# Side-chain changes in a minibinder for sigma-24

The target is RNA polymerase subunit sigma-24 from Micrococcales.

Target sequence: MELTRDEVVESLFREHYEGLLRLSYCLLGDRCSAEDVVKEAFCSLQSHWSTLRDRTAPLGYLRVSVLNLSRSRIRTLVRERSRPGWLEPSPPPDTSVSVVDRDEAHRLVEAVRALPRRQCEVIVCRYFLELSEAETASLLGLSTGSVKRHARRARATLLTTLEETR

Starting binder sequence: NPHGRRFRVRMSRRQMLRVRREVQKALGGSYVAFLIAAFLDNALEIGDSEVVFTDEEIEVLRRILEAAGLPFEDVRRGMEELPQ

Modelled complex:
Amino acid sequence: MELTRDEVVESLFREHYEGLLRLSYCLLGDRCSAEDVVKEAFCSLQSHWSTLRDRTAPLGYLRVSVLNLSRSRIRTLVRERSRPGWLEPSPPPDTSVSVVDRDEAHRLVEAVRALPRRQCEVIVCRYFLELSEAETASLLGLSTGSVKRHARRARATLLTTLEETR
Amino acid sequence: NPHGRRFRVRMSRRQMLRVRREVQKALGGSYVAFLIAAFLDNALEIGDSEVVFTDEEIEVLRRILEAAGLPFEDVRRGMEELPQ
């Protein structure tokens, strides 16, 4: 018994698109770029379906794809902007719709995005994707000790930043 | 924040771990659940027996525990409202 590629992809889109978008947005800070990355990840899954190492875990493929494509897009944007200190994210393309969202949710996303990249990735994996320390370590190519350390430092920063207005 | 009530909640390490496990199941759709988990993880990491939650965080925590069939009474027993 085997589900078709199209059935699996449709199910993954319905169930996981928002989480994948949130992962990419936390890294890129730009909704349009994040949407492009997620679409590209789904296209890549479809194109490589027949060569997938583990067809029982296509969500893992999508997560890795989104992470890698987001990292690649960051490098491209930095190169094009030409300055090494540029960290300010672009506002969403339609700020009137997105910015009026819940104040706490917006502050949380911005605080996570302000973290050093490894800390940001670890927080997104551990809390937004709900991965274990071991799963996070495997996805990011880190030891579990490193994941724990990055998470600890990220939490300290986030709680300090958020406590002031909470 | 003139609108926000806050509560100091004392929990043993064992109780805190049990609560944190239930919060894990609710993380995927709630930013408030994220805050609860992060504050619990921080307290567990540093060995603190107290966590401060807002009124909204307490209500979300109550719903999580009740859905899990755990009595909120154990948490409420350790709660102290902070002056604002």

Every complex described here is a computed model, and every outcome is a prediction rather than a measurement.

## 1. D to Y at position 41

The starting binder is the first baseline. Its D41, in helix 2, hydrogen-bonds to target Y127 and rests against both Y127 and R155.

With tyrosine here, predicted binding is weaker, and the baseline stays. The candidate has no reliable modeled placement, but a bulky ring probably cannot reproduce the hydrogen bond of a short carboxylate.

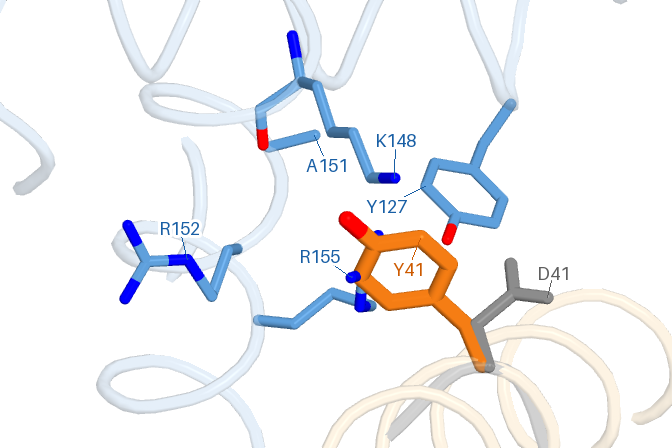
D to Y at position 41, overlaid on the baseline pose near target Y127, R152 and R155, with the old side chain gray, the new one orange and target residues blue. Each close-up shows one of several predicted models, with close polar atoms joined by dashes; the text goes by what most predictions agree on, which may be fewer bonds.

## 2. N to W at position 42

Next along helix 2, binder N42 only grazes target R155 and L159.

The predicted effect is strongly negative, so asparagine stays. Where this candidate would sit is uncertain. Light contact need not mean spare room, and tryptophan may simply be too large.

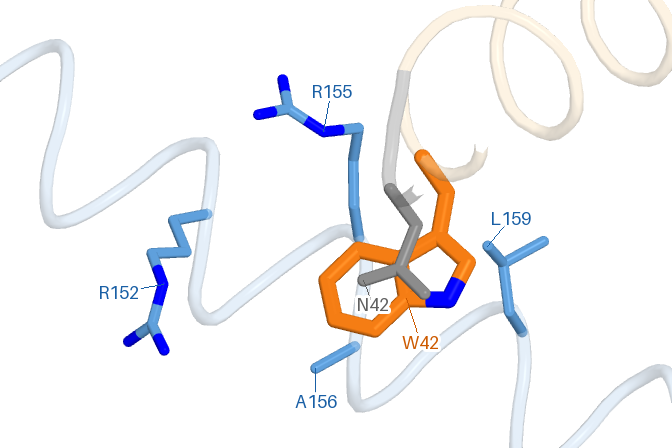
N to W at position 42, beside target R152, R155, A156 and L159.

## 3. Y to W at position 31 and D to Q at position 41

Binder Y31, in helix 2, hydrogen-bonds to target R22 and lies against A105, L108 and V109. Binder D41 holds its hydrogen bond to target Y127, next to R155.

Predicted binding is far weaker, and both changes are dropped. No dependable pose emerges. Tryptophan adds bulk and glutamine removes a negative charge near an arginine, so either could be responsible.

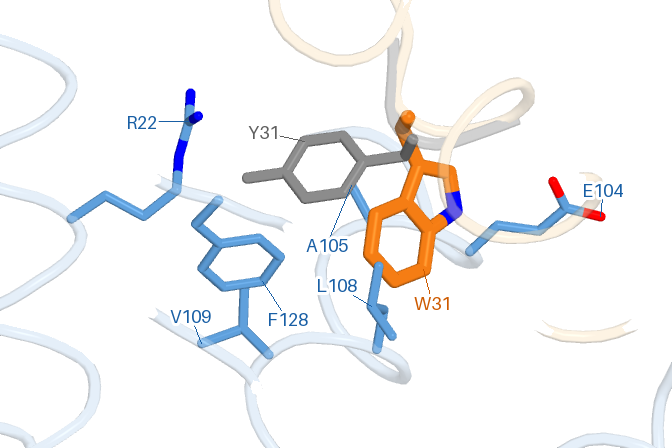
Y to W at position 31, overlaid on the baseline pose among target R22, A105, L108 and V109.

## 4. G to S at position 28

Binder G28 sits in the loop leading into helix 2, just within reach of target R22 and E130.

Predicted binding is essentially unchanged, and the baseline keeps glycine. Serine still brushes target R22. Elsewhere, binder Y31 gains a hydrogen bond to target T165 and binder A38 meets target L159, while binder F34 loses target I123 and F128. These shifts may offset one another.

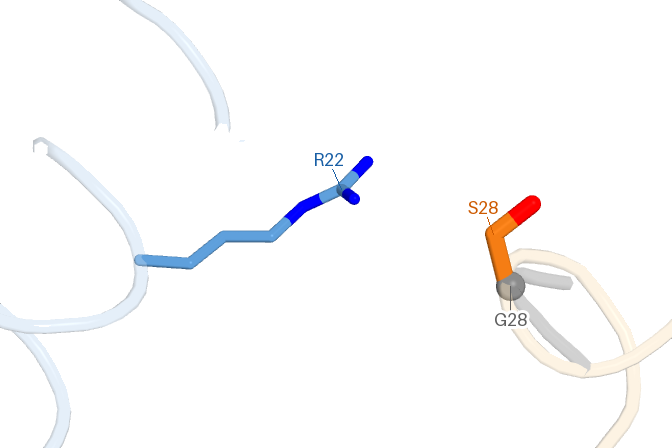
G to S at position 28 near target R22, with the baseline binder overlaid on the candidate's pose.

## 5. Y to R at position 31

This candidate changes binder Y31 alone, replacing the ring that touches target R22, A105, L108 and V109.

The predicted effect is positive, and R31 enters the baseline. It lies against target E104 and L162, with a backbone hydrogen bond to E104, although it also approaches the positively charged R107.

Other contacts shift too. Binder F34 gains target L162 but loses I123 and F128, binder A38 meets target L159, and binder N42 hydrogen-bonds to target R155. Binder R6 loses its salt bridge to target E163. The benefit may come from this resettling of helix 2 more than from arginine's own contacts.

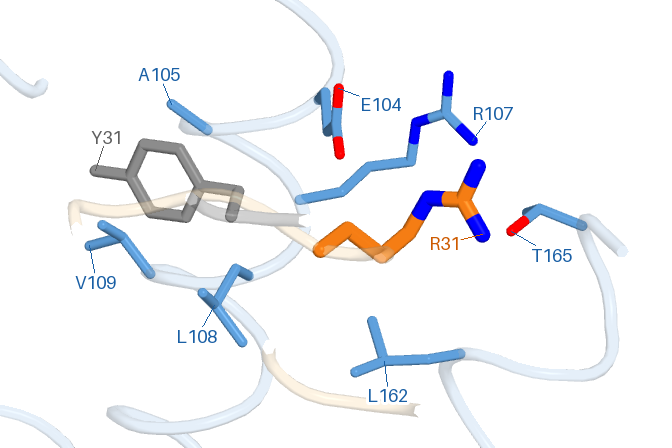
Y to R at position 31, among target E104, R107, L108 and L162.

## 6. L to M at position 35

One turn further along helix 2, binder L35 rests against target L162.

Methionine makes predicted binding stronger and is carried forward. It keeps the contact with target L162 and adds L159 and R166. Its longer, flexible side chain plausibly reaches more of the target helix in this baseline.

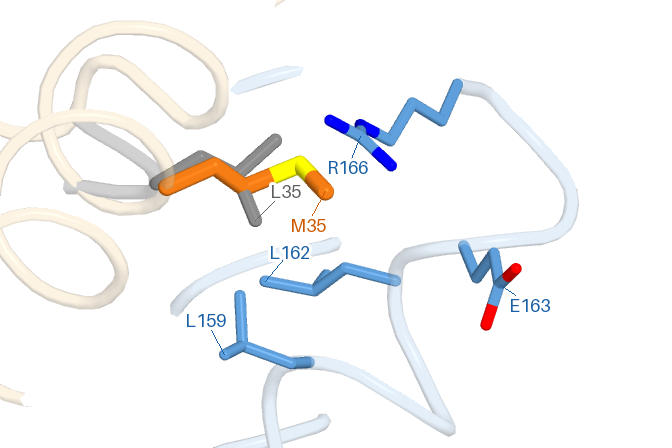
L to M at position 35, facing target L159, L162, E163 and R166.

## 7. Q to R at position 24 and A to I at position 38

Binder Q24, in helix 1, hydrogen-bonds to the backbone of target Y127 and touches E130. Binder A38, in helix 2, sits against target R155 and L159.

Together the changes weaken predicted binding, and neither is kept. R24 loses the hydrogen bond and lands near target R126, another positive charge. I38 touches target Y127, R155 and L158. Binder N42 loses its bond to target R155, although binder R6 regains its salt bridge to target E163. Repulsion at 24 and crowding at 38 are both plausible causes.

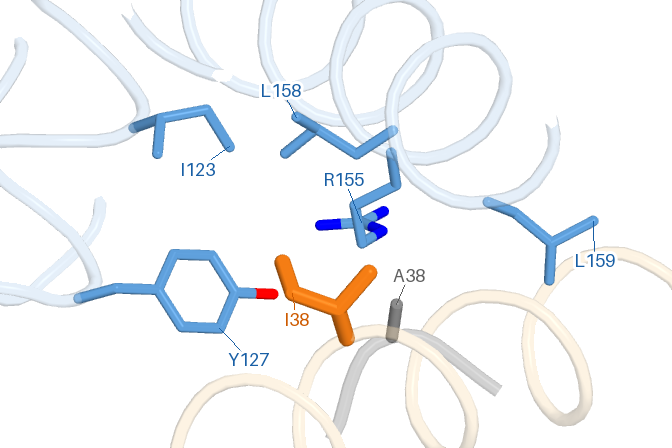
A to I at position 38, surrounded by target I123, Y127, R155, L158 and L159.

## 8. G to F at position 29 and F to K at position 39

Binder G29, in the loop, makes only glancing contact with target R22, E104, A105, L108 and F128. Binder F39, in helix 2, leans on target L159 and R166.

Predicted binding is stronger, and both changes join the baseline. F29 settles against target R22, A105, V109 and F128, while K39 retains only target L159. Filling a largely nonpolar patch that glycine leaves open is an appealing explanation, but this pair cannot assign the credit.

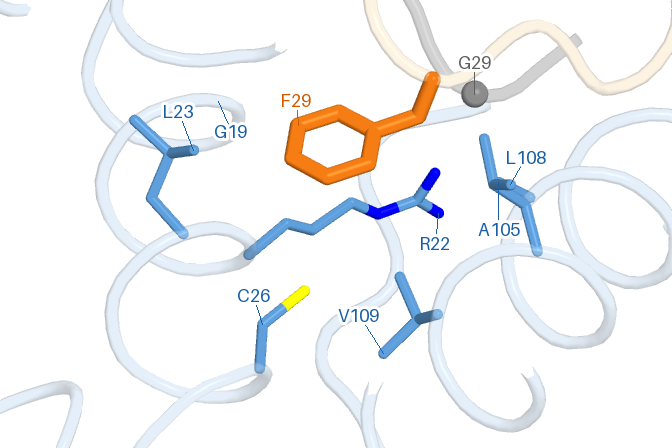
G to F at position 29, among target R22, L23, C26, A105, L108 and V109.

## 9. M to L at position 35

In the current baseline, binder M35 touches target L159, L162 and E163. This change restores the starting residue.

The predicted effect is about neutral, so methionine stays. Leucine now reaches the same target residues. Among other shifts, binder K39 gains a salt bridge to target E163 and binder F34 loses target L162. Methionine's earlier advantage therefore seems to depend on the surrounding sequence.

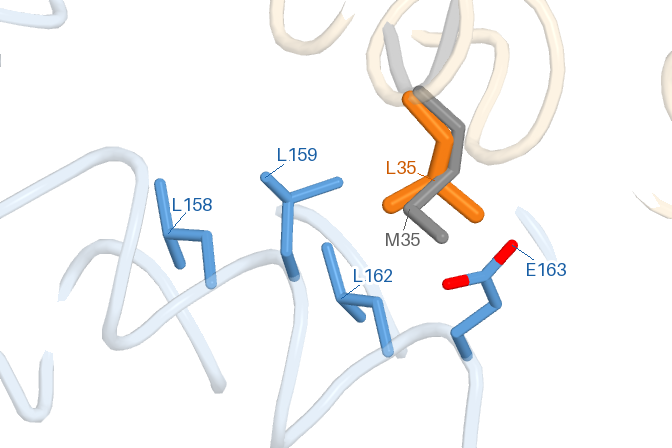
M to L at position 35, beside target L158, L159, L162 and E163.

## 10. P to D at position 2 and A to F at position 37

Binder P2, in the N-terminal loop, has no persistent contact with the target. Binder A37, in helix 2, lies against target Y127.

The pair has a negative predicted effect and is set aside. D2 forms no lasting contact, and F37 still touches only target Y127. Binder F34 gains target F128, and binder D41 gains a salt bridge to target R155, so the contacts do not explain the decline.

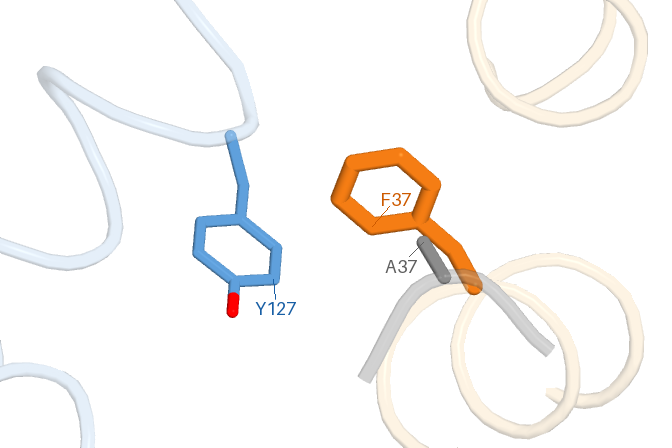
A to F at position 37, next to target Y127.

## 11. E to Q at position 57

Binder E57, in helix 3, forms a salt bridge with target R166 in the starting design but has no consistent partner in this baseline.

Predicted binding holds level, and glutamate stays. Q57 hydrogen-bonds to target E163, which also forms a salt bridge with binder K39. Polar contacts at the rim may add little because water is an equally good partner.

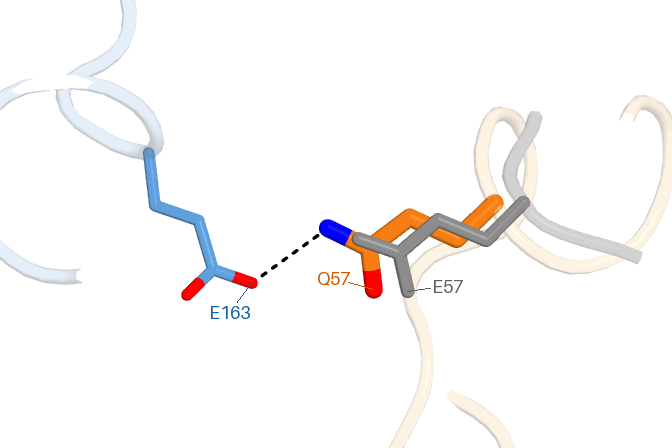
E to Q at position 57, near target E163.

## 12. R to Y at position 31 and M to I at position 35

Binder R31 now forms a salt bridge with target E104, touches L162 and sits near R107. Binder M35 covers target L159, L162 and E163.

There is little difference in predicted binding, and the baseline stands. Y31 hydrogen-bonds to target R107 and also touches E104, L108, L162 and R166. I35 keeps target L159 and L162, and binder S30 gains a hydrogen bond to target E104.

Tyrosine has mostly different neighbors than it does at the start, and binder F29 now occupies much of its former patch. That may be why tyrosine and arginine look comparable here, though the second change blurs the comparison.

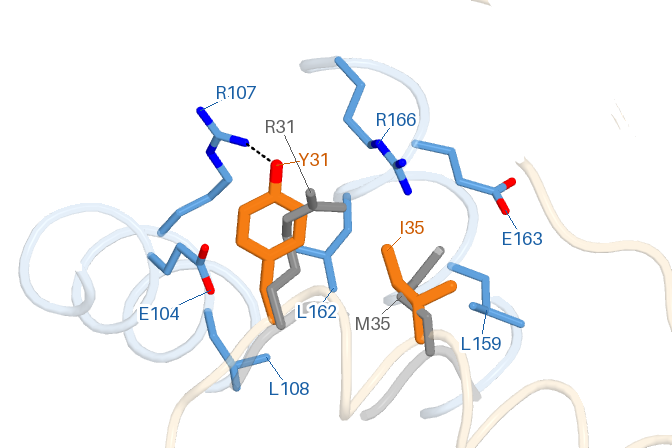
R to Y at position 31 and M to I at position 35, against target E104, R107, L108, L159 and L162.

## 13. F to L at position 29 and T to N at position 54

Binder F29 nestles against target R22, A105, V109 and F128. Binder T54, in strand 2, has no regular target contact in this baseline.

Predicted binding is about the same, and neither change is adopted. L29 touches the same residues as phenylalanine, while N54 merely skims target E163. The patch seems to accept a sizable nonpolar side chain without requiring an aromatic ring.

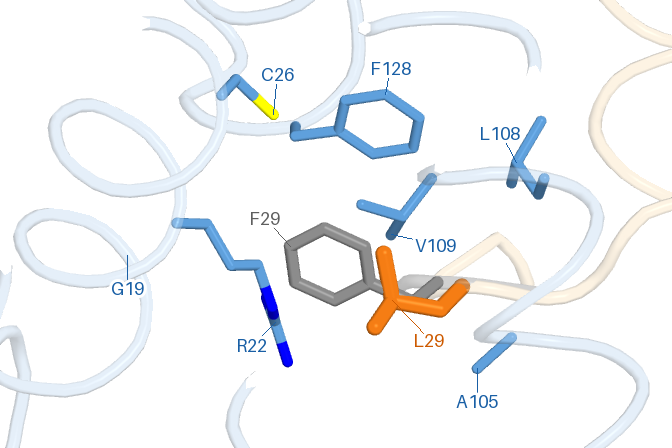
F to L at position 29, among target R22, A105, V109 and F128.

## 14. F to E at position 29 and D to I at position 41

This candidate changes binder F29, which touches target R22, A105, V109 and F128, together with binder D41, the hydrogen-bond partner of target Y127.

Predicted binding becomes much weaker, and the baseline is retained. The modeled pose is too uncertain to interpret. Glutamate would bring charge into a mostly nonpolar patch, and isoleucine's side chain cannot hydrogen-bond, so both changes are suspects.

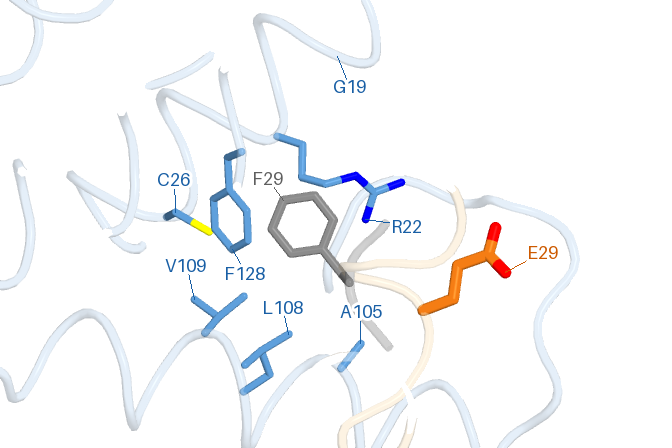
F to E at position 29, with target R22, A105, L108, V109 and F128.

## 15. A to D at position 38

Binder A38 tucks its methyl group against target R155 and L159.

The predicted effect is large and negative, so alanine stays. The candidate finds no convincing placement. Although target R155 offers an opposite charge, the space is probably too tight and too sheltered from water for aspartate.

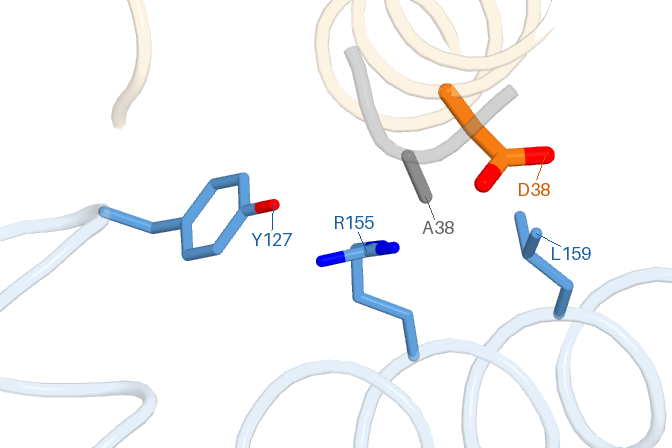
A to D at position 38, beside target Y127, R155 and L159.

## 16. K to G at position 39

Binder K39 touches target L159, and glycine removes that side chain altogether.

This leaves predicted binding roughly unchanged, and lysine is retained. G39 has no sustained target contact, while binder M35, T54 and E57 pick up target R166, the last through a salt bridge. Lysine appears dispensable, which points indirectly to F29 as the useful change in candidate 8.

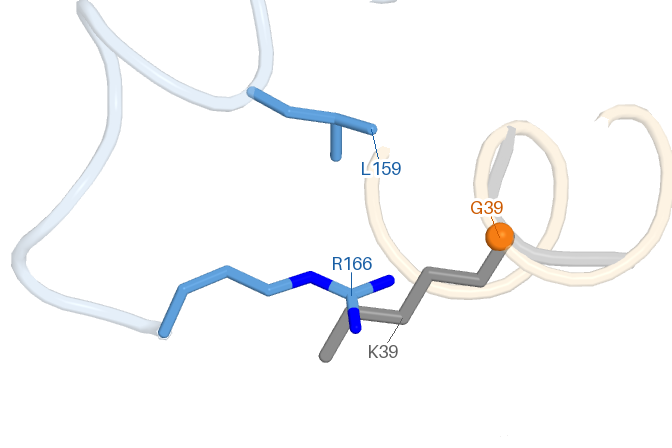
K to G at position 39, near target L159 and R166.

## The final design

Candidate 8 is the best overall, with far stronger predicted binding than the start. It carries G to F at position 29, Y to R at position 31, L to M at position 35 and F to K at position 39.

Final binder sequence: NPHGRRFRVRMSRRQMLRVRREVQKALGFSRVAFMIAAKLDNALEIGDSEVVFTDEEIEVLRRILEAAGLPFEDVRRGMEELPQ

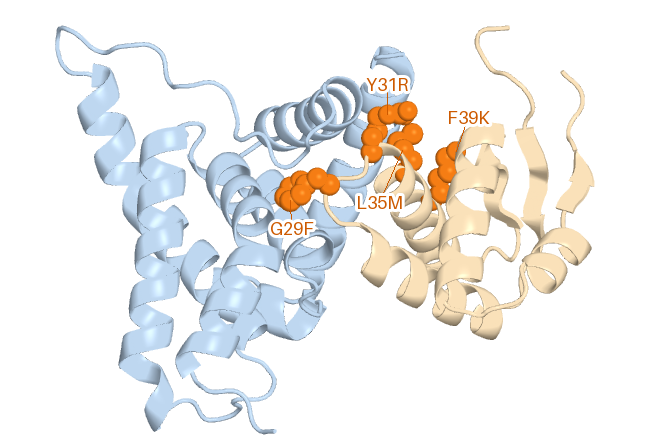
The final complex, with the target pale blue, the binder pale orange and the side chains that differ from the start shown as orange spheres.

## What this target wants from a binder

The predictions favor an interface built on binder helix 2 and the loop before it. Position 29 suits a substantial nonpolar residue, F or L, facing target A105, V109 and F128. Binder F34, never varied, lies against target L108, I123, Y127, L158 and L162. Position 35 suits a nonpolar side chain against target L159 and L162, with M, L and apparently I comparable in the final setting. At position 31, arginine pairs with target E104, though tyrosine also seems acceptable in that setting.

At the polar end, the models favor keeping binder D41 for target Y127 and binder N42 for target R155. Every candidate replacing either has weaker predicted binding. Binder E45, also never varied, forms salt bridges with target R152 and R155. Alanine is the best-supported choice at 38 and probably at 37, as is glutamine at 24.

The predictions argue against large aromatics at 41 and 42 and against aspartate at 38. Paired changes also cast doubt on negative charge at 29, positive charge at 24 and extra bulk at 37 or 38. Positions 28, 39, 54 and 57 look tolerant, and extra polar contacts at the rim bring little predicted gain.